User: The target is the bacterial hydroxyphenylacetyl-CoA thioesterase PaaI: MYADDLASQKAGITVDGVGPGRATARMTVTETMINGHAICHGGYVFLLADSAFAFACNTYGAPTVAQACDIVFVRPARLGERLVATAVERGRHGRSGIYDVTVTCGDDVIAEFRGRSRVLNPRAD

The starting binder is this nanobody: QLQLVESGGGLVQAGGSMRLSCAASRNIVFYEMGWHRQAPGKQRELVARILIDLTTYADSVKGRFTISRDNTKNTVYLQMNSLKVEDTAVYYCAAFYVQTGEEYWGQGTQVTVSS

Predicted starting complex, target first:
């Protein structure tokens, strides 16, 4: 039983940078990600978007996790495409935050993602 | 499971410098890494943290301490300059996995600053 936190790393997801409420992540669609029609499994597109969201919501110093996420797949990603996920904060209130992530390939939108974040309780035991 | 091992602690004279290292058992890119410290009878306090290249420092150490990371070595460093007696504490490496919220802690390394 191995650690389950390797998925993003094995997918080759890299993070270009982070700033207050923002992050940019990248992934190239590889042969291990596609079906027989050279179409990337939507789970990888989701993983890329979720990765950008996770970094963006953790730029304020308080440990923060995903509470809910949704995604709209606009067009399929295909073998060899270089995907960029750009996460931006929409707002924060109390312990909650809303972040939008757009996944692009060049000028094409691949997916639109919204993450709802929750600051962890500092006294959680 | 991520394992963290601190090293580099010891005895140092006030005004001196010391570098702590934290070796991680796997790639740390997706972790917020940090150093905390606990003096005897005191609560554990944040010293520094780093997420990618975004750093945060406790006010008491700003300008004296520098956190850095080397992802190719899966190692985080704390460079401590201009040390003061009040910096005496056990220093802990901590990791927070950004995607799940899981926390991991090292065993700690003692830093003692003598006057």
């Amino acid at each position: 039983m191995y650690a389950d936190d390797l998925a993003s790393q094995k997918a080759g997801i890299t993070v270009d940078g982070v700033g207050p409420g923002r992050a940019t992540a990248r992934m190239t669609v590889t042969e291990t990600m596609i079906n027989g029609h050279a179409i990337c499994h939507g789970g990888y597109v989701f993983l890329l978007a979720d990765s950008a969201f996770a970094f963006a919501c953790n730029t304020y110093g308080a440990p923060t996790v995903a509470q809910a996420c949704d995604i709209v797949f606009v067009r399929p990603a295909r073998l060899g495409e270089r995907l960029v996920a750009t996460a931006v904060e929409r707002g924060r209130h109390g312990r909650s935050g809303i972040y939008d992530v757009t996944v692009t390939c060049g000028d094409d939108v691949i997916a639109e993602f919204r993450g709802r974040s929750r600051v962890l309780n500092p006294r959680a035991d | 499971q991520l394992q963290l091992v601190e090293s580099g602690g010891g005895l140092v004279q006030a005004g001196g410098s010391m570098r702590l290292s934290c070796a991680a058992s796997r790639n740390i890119v997706f972790y917020e890494m940090g150093w905390h410290r606990q003096a005897p009878g005191k609560q554990r306090e944040l010293v520094a943290r780093i997420l990618i290249d975004l750093t945060t420092y406790a006010d008491s150490v700003k300008g004296r301490f520098t956190i850095s990371r080397d992802n190719t070595k899966n190692t985080v460093y704390l460079q401590m300059n201009s040390l003061k007696v009040e910096d005496t504490a056990v220093y802990y490496c901590a990791a927070f996995y950004v995607q799940t919220g899981e926390e991991y802690w090292g065993q700690g390394t003692q830093v003692t600053v003598s006057s």

Where does it sit?

Model: Its CDR loops cover a target helix around S51, F55 and N58, the following loop from T59 to P63, a hydrophobic patch at V15 and V18, and the stretch from D4 to Q9. All structures and binding effects here are computed from models, not measured. Numbering is sequential along each chain, not by an antibody scheme.

User: In CDR1, V29 only grazes target F55. With V to I at position 29, does the binder hold on any differently?

Model: Not really; the predicted hold is about the same. Isoleucine also just brushes F55, so its extra carbon seems to add little. The starting sequence remains the working design.

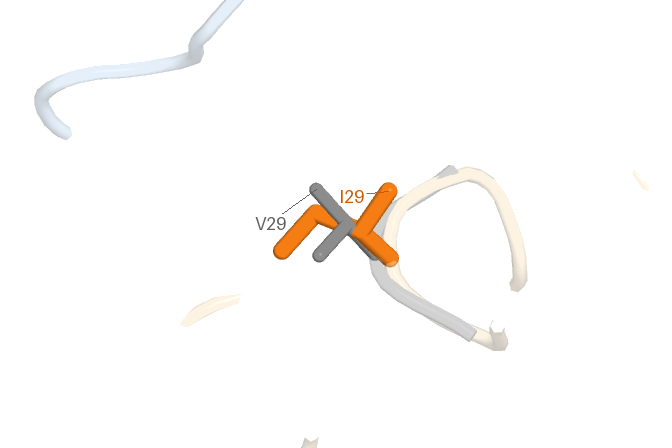
V to I at position 29, with the old side chain gray and the new orange; target residues, blue in close-ups, are too distant to draw here. Dashes in these pictures mark polar contacts in a single prediction; the text follows the consensus of the predictions, so the two can differ.

User: Binder F30 lies against target S8, I13 and F55, and CDR2's I52 against target V15, V18 and F55. Would F to T at position 30 plus I to Y at position 52 make binding worse or better?

Model: Far worse, by prediction, with no reliable placement of the binder. Losing the ring or crowding the hydrophobic patch could explain it, but this variant cannot separate the two.

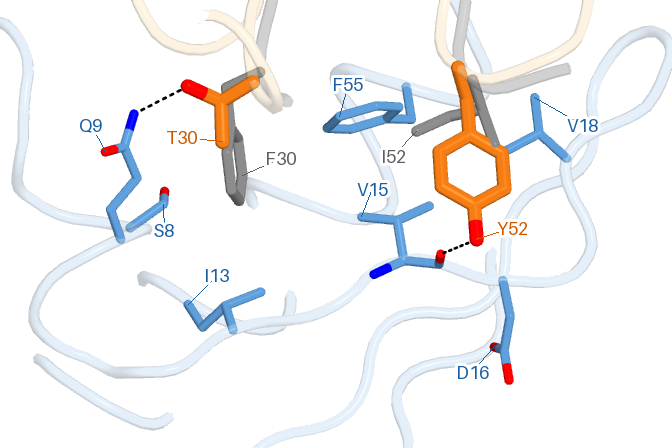
F to T at position 30 and I to Y at position 52, with target S8, I13, V15, V18 and F55.

User: CDR2's R49 touches target G61 and hydrogen-bonds to its backbone. Does R to S at position 49, with F to V at position 30, make the binder stickier?

Model: No, it is predicted to be much less sticky, and its pose is uncertain. Both side chains shrink, so they may fall short of their partners.

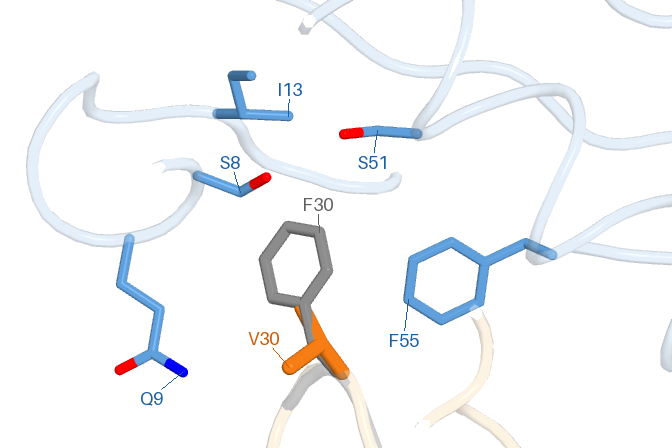
F to V at position 30, laid onto the working design's pose, near target S8, I13 and F55.

User: Binder L51 rests on target F55, N58 and T59, and CDR3's F96 on target P63. Should I expect L to K at position 51 and F to A at position 96 to leave binding intact?

Model: Expect a large change for the worse. No dependable pose emerges. Burying lysine's charge and removing an aromatic ring are both plausible costs.

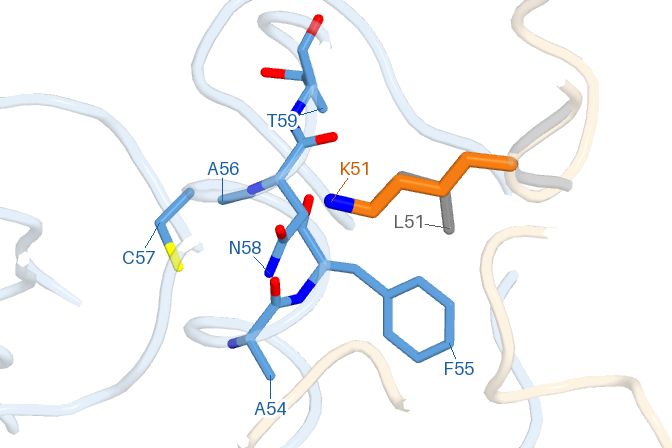
L to K at position 51, overlaid on the working design's pose, beside target F55, N58 and T59.

User: Binder T56 has no lasting contact, while Q99 hydrogen-bonds to target S8 and S51. Is binding diminished by T to F at position 56 with Q to L at position 99?

Model: No, predicted binding is enhanced. F56 lies along target T59, Y60 and G61, L99 meets target S51, and binder R49 gains contact with target P63. The added packing may outweigh the lost hydrogen bonds, though neither mutation can be credited alone. Both enter the working design.

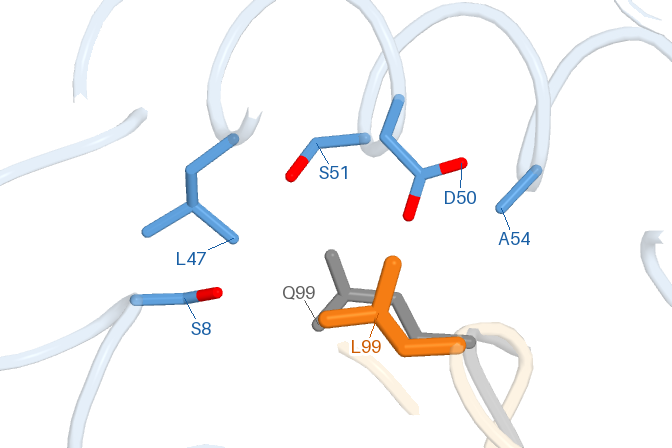
Q to L at position 99, with target S8, D50 and S51.

User: Binder L54 touches target V18 and T59, beside I52 on the hydrophobic patch. With I to L at position 52 and L to G at position 54, does the hold change?

Model: Yes, the modelled hold drops sharply, leaving no trustworthy pose. Glycine removes a side chain and may loosen CDR2, while leucine's different branching may fit less well.

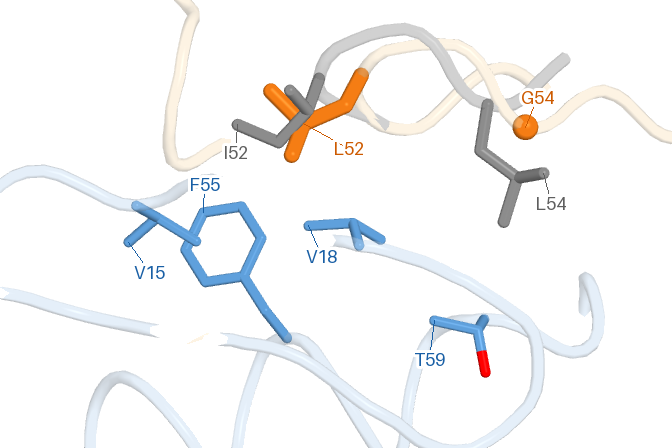
I to L at position 52 and L to G at position 54, with target V15, V18, F55 and T59.

User: In CDR3, L99 meets target S51 and E102 has no regular partner. Would L to R at position 99 plus E to P at position 102 be worse or better?

Model: Much worse in the prediction, with no clear placement. A bulky charge may not fit against the helix, or proline may distort CDR3.

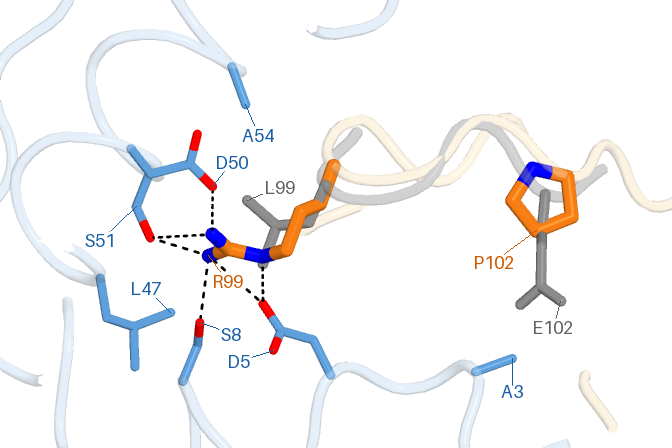
L to R at position 99 and E to P at position 102, with target D5, S8, D50 and S51.

User: Binder Y31 skims target D4 and D5, and I52 covers the hydrophobic patch. Do Y to S at position 31 and I to R at position 52 make it stickier?

Model: No, far less sticky as modelled, and the contacts are unresolved. A charge against the target's valines is a possible cause, although losing the tyrosine may also matter.

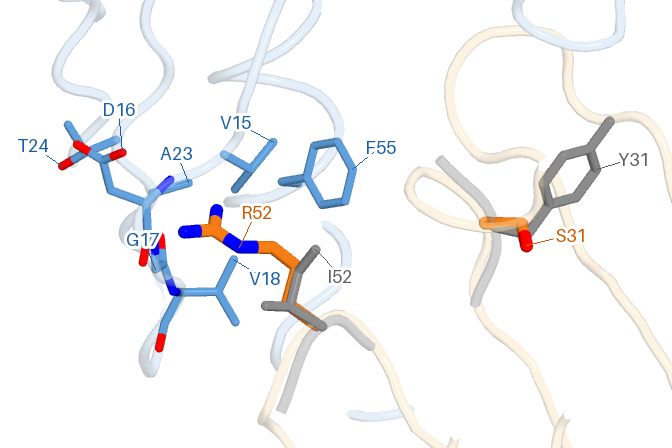
Y to S at position 31 and I to R at position 52, laid onto the working design's pose, with target V15, V18 and F55.

User: Binder F56 lines target T59 to G61, and F96 now touches target P63, T64 and L120. Should F to D at position 56 with F to W at position 96 leave binding intact?

Model: It changes predicted binding for the worse. D56 makes no stable contact, W96 loses target T64, and binder R49 shifts from target P63 to G61. Poorer coverage of this loop is the likely cost, so both phenylalanines stay.

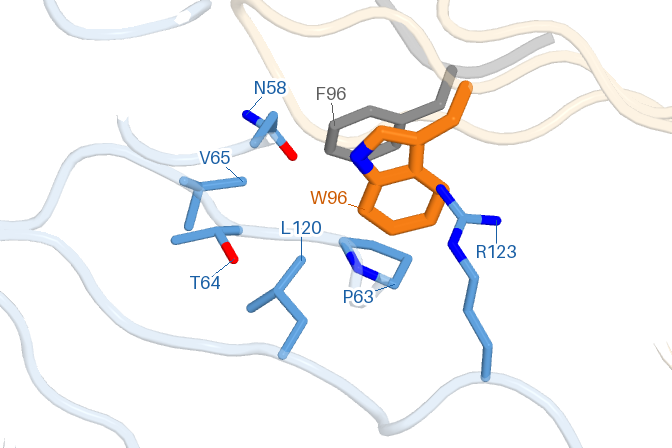
F to W at position 96, with target P63, T64 and L120.

User: Binder R49 leans on target P63, and L99 on target S51. Is binding diminished with R to K at position 49 and L to M at position 99?

Model: No, it is computed to improve. K49 hydrogen-bonds to the backbone of target G61, and M99 reaches target D50 as well as S51. Flexible methionine may follow the helix better, but either mutation could supply the gain. The working design takes both.

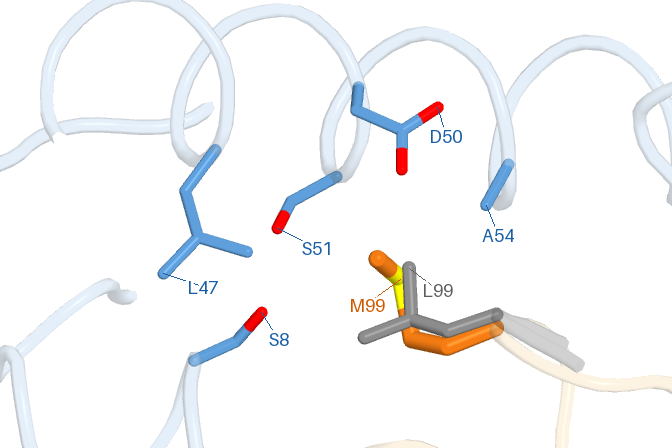
L to M at position 99, with target L47, D50 and S51.

User: Binder D53 grazes target V18, while F96 sits on target P63 and L120. With D to S at position 53 and F to Y at position 96, does it hold differently?

Model: Yes, it is predicted to lose hold. S53 still grazes V18. Y96 keeps P63, meets target N58 and hydrogen-bonds to target T64's backbone, but leaves L120, and binder V98 loses N58. The new bond may not repay the disturbed packing.

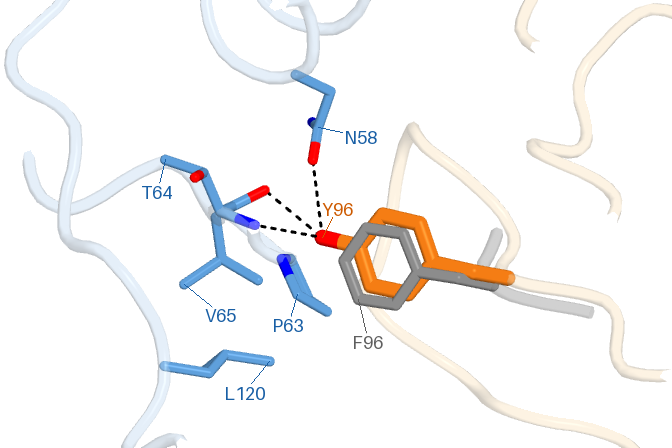
F to Y at position 96, with target N58, P63, T64 and L120.

User: Binder Y97 rests against target D5. Hypothetically, would Y to H at position 97 be worse or better?

Model: Neither, by prediction. H97 has no persistent contact, and binder R26 loses a salt bridge to target D4, suggesting these contacts contribute little. Y97 stays.

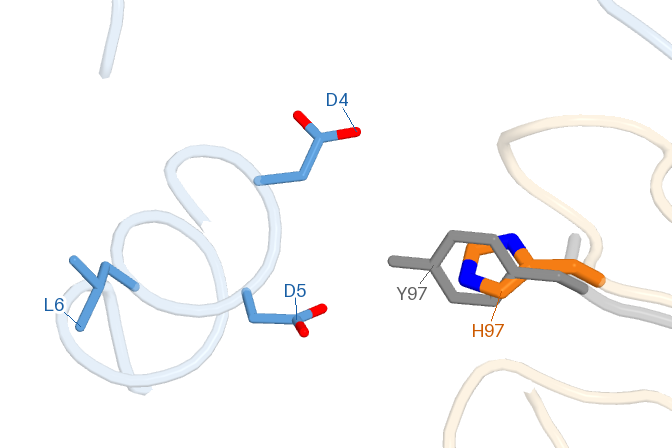
Y to H at position 97, with target D4, D5 and L6.

User: CDR1's E32 lightly touches target N58 and G61. Does E to L at position 32 make the binder stickier?

Model: Yes, stickier as modelled. L32 only brushes those residues and target P63, but binder L54 gains target G19 and F96 regains target T64. Removing a charge that is costly to bury may let neighbouring residues settle closer. L32 joins the working design.

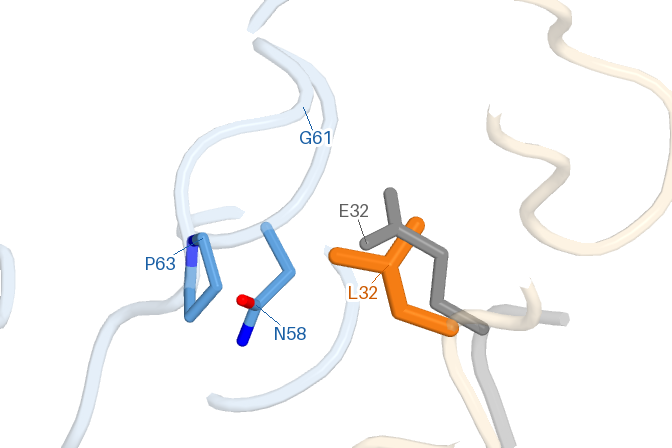
E to L at position 32, with target N58, G61 and P63.

User: Binder I52 still covers target V15, V18 and F55. Should I expect I to Y at position 52, on its own, to leave binding intact?

Model: Expect it to stay about intact. Y52 lies on target D16 and V18, while binder F30 picks up V15, perhaps compensating. That points toward threonine at position 30 as the trouble in the earlier pair, though the background has since changed. I52 stays.

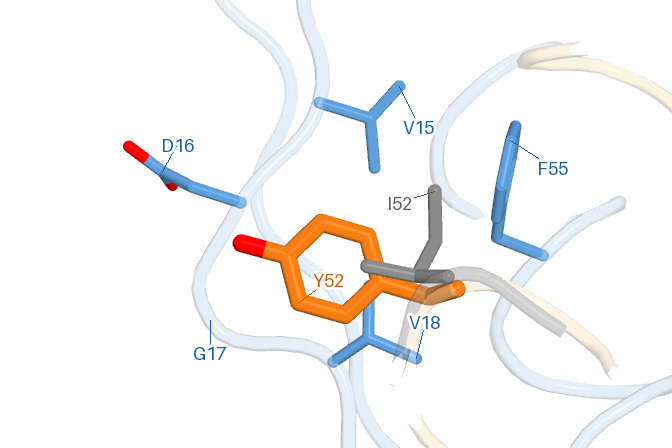
I to Y at position 52, with target V15, D16, V18 and F55.

User: Binder F30 contacts target S8, Q9 and F55. Is binding diminished by F to L at position 30?

Model: Yes, predicted binding is diminished. L30 keeps Q9 and F55 but trades S8 for target L6, and binder R26 loses its salt bridge to target D4. Hydrophobicity alone seems insufficient; the ring's size and shape probably matter.

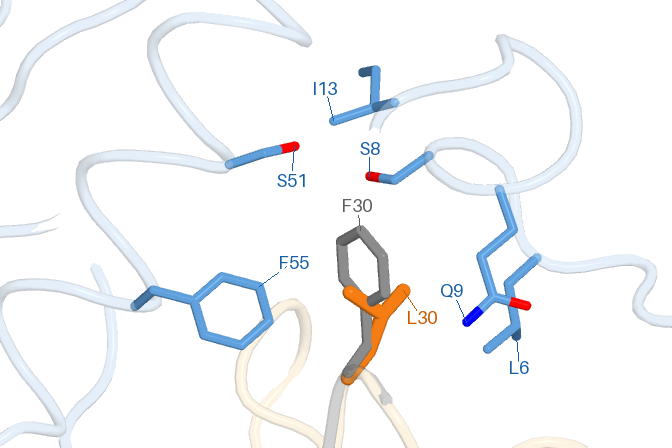
F to L at position 30, with target L6, S8, Q9 and F55.

User: Binder Y97 now touches target D5 and also hydrogen-bonds to its backbone. With Y to H at position 97 in this setting, is the hold any different?

Model: Not really; the computed hold is much as before. H97 touches D5 without the hydrogen bond, which therefore looks dispensable. The working design keeps Y97.

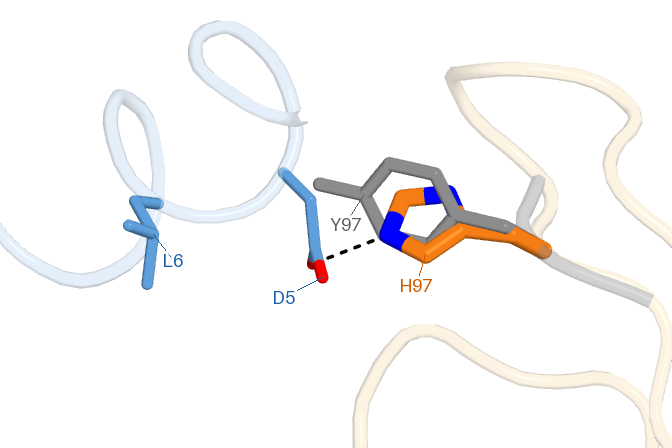
Y to H at position 97, with target D5 and L6.

User: Which design comes out best overall?

Model: The one carrying L32, K49, F56 and M99, predicted to bind far better than the start, with a confidently modelled interface: QLQLVESGGGLVQAGGSMRLSCAASRNIVFYLMGWHRQAPGKQRELVAKILIDLTFYADSVKGRFTISRDNTKNTVYLQMNSLKVEDTAVYYCAAFYVMTGEEYWGQGTQVTVSS

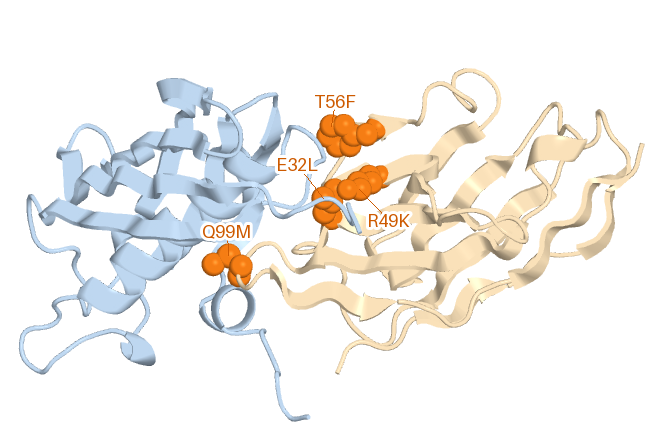
The whole final complex, target pale blue and binder pale orange, with side chains that differ from the start as orange spheres.

User: What does this target want from a binder?

Model: The predictions favor broad, mostly hydrophobic packing. Binder F30, L51, I52 and V98 surround target F55, with L54 extending over target V18. Phenylalanines at binder positions 56 and 96 cover the target's T59 to T64 stretch. Lysine at 49, bonding to target G61's backbone, and methionine at 99, against the helix, are favored as a pair, and leucine beats glutamate at 32.

There is room for isoleucine at 29, tyrosine at 52 and histidine at 97. The predictions argue against shrinking F30. Less certainly, because these mutations come in pairs, they also disfavor replacing F96, cutting back the side chains at 49 or 54, and placing charges at 51, 52, 56 or 99.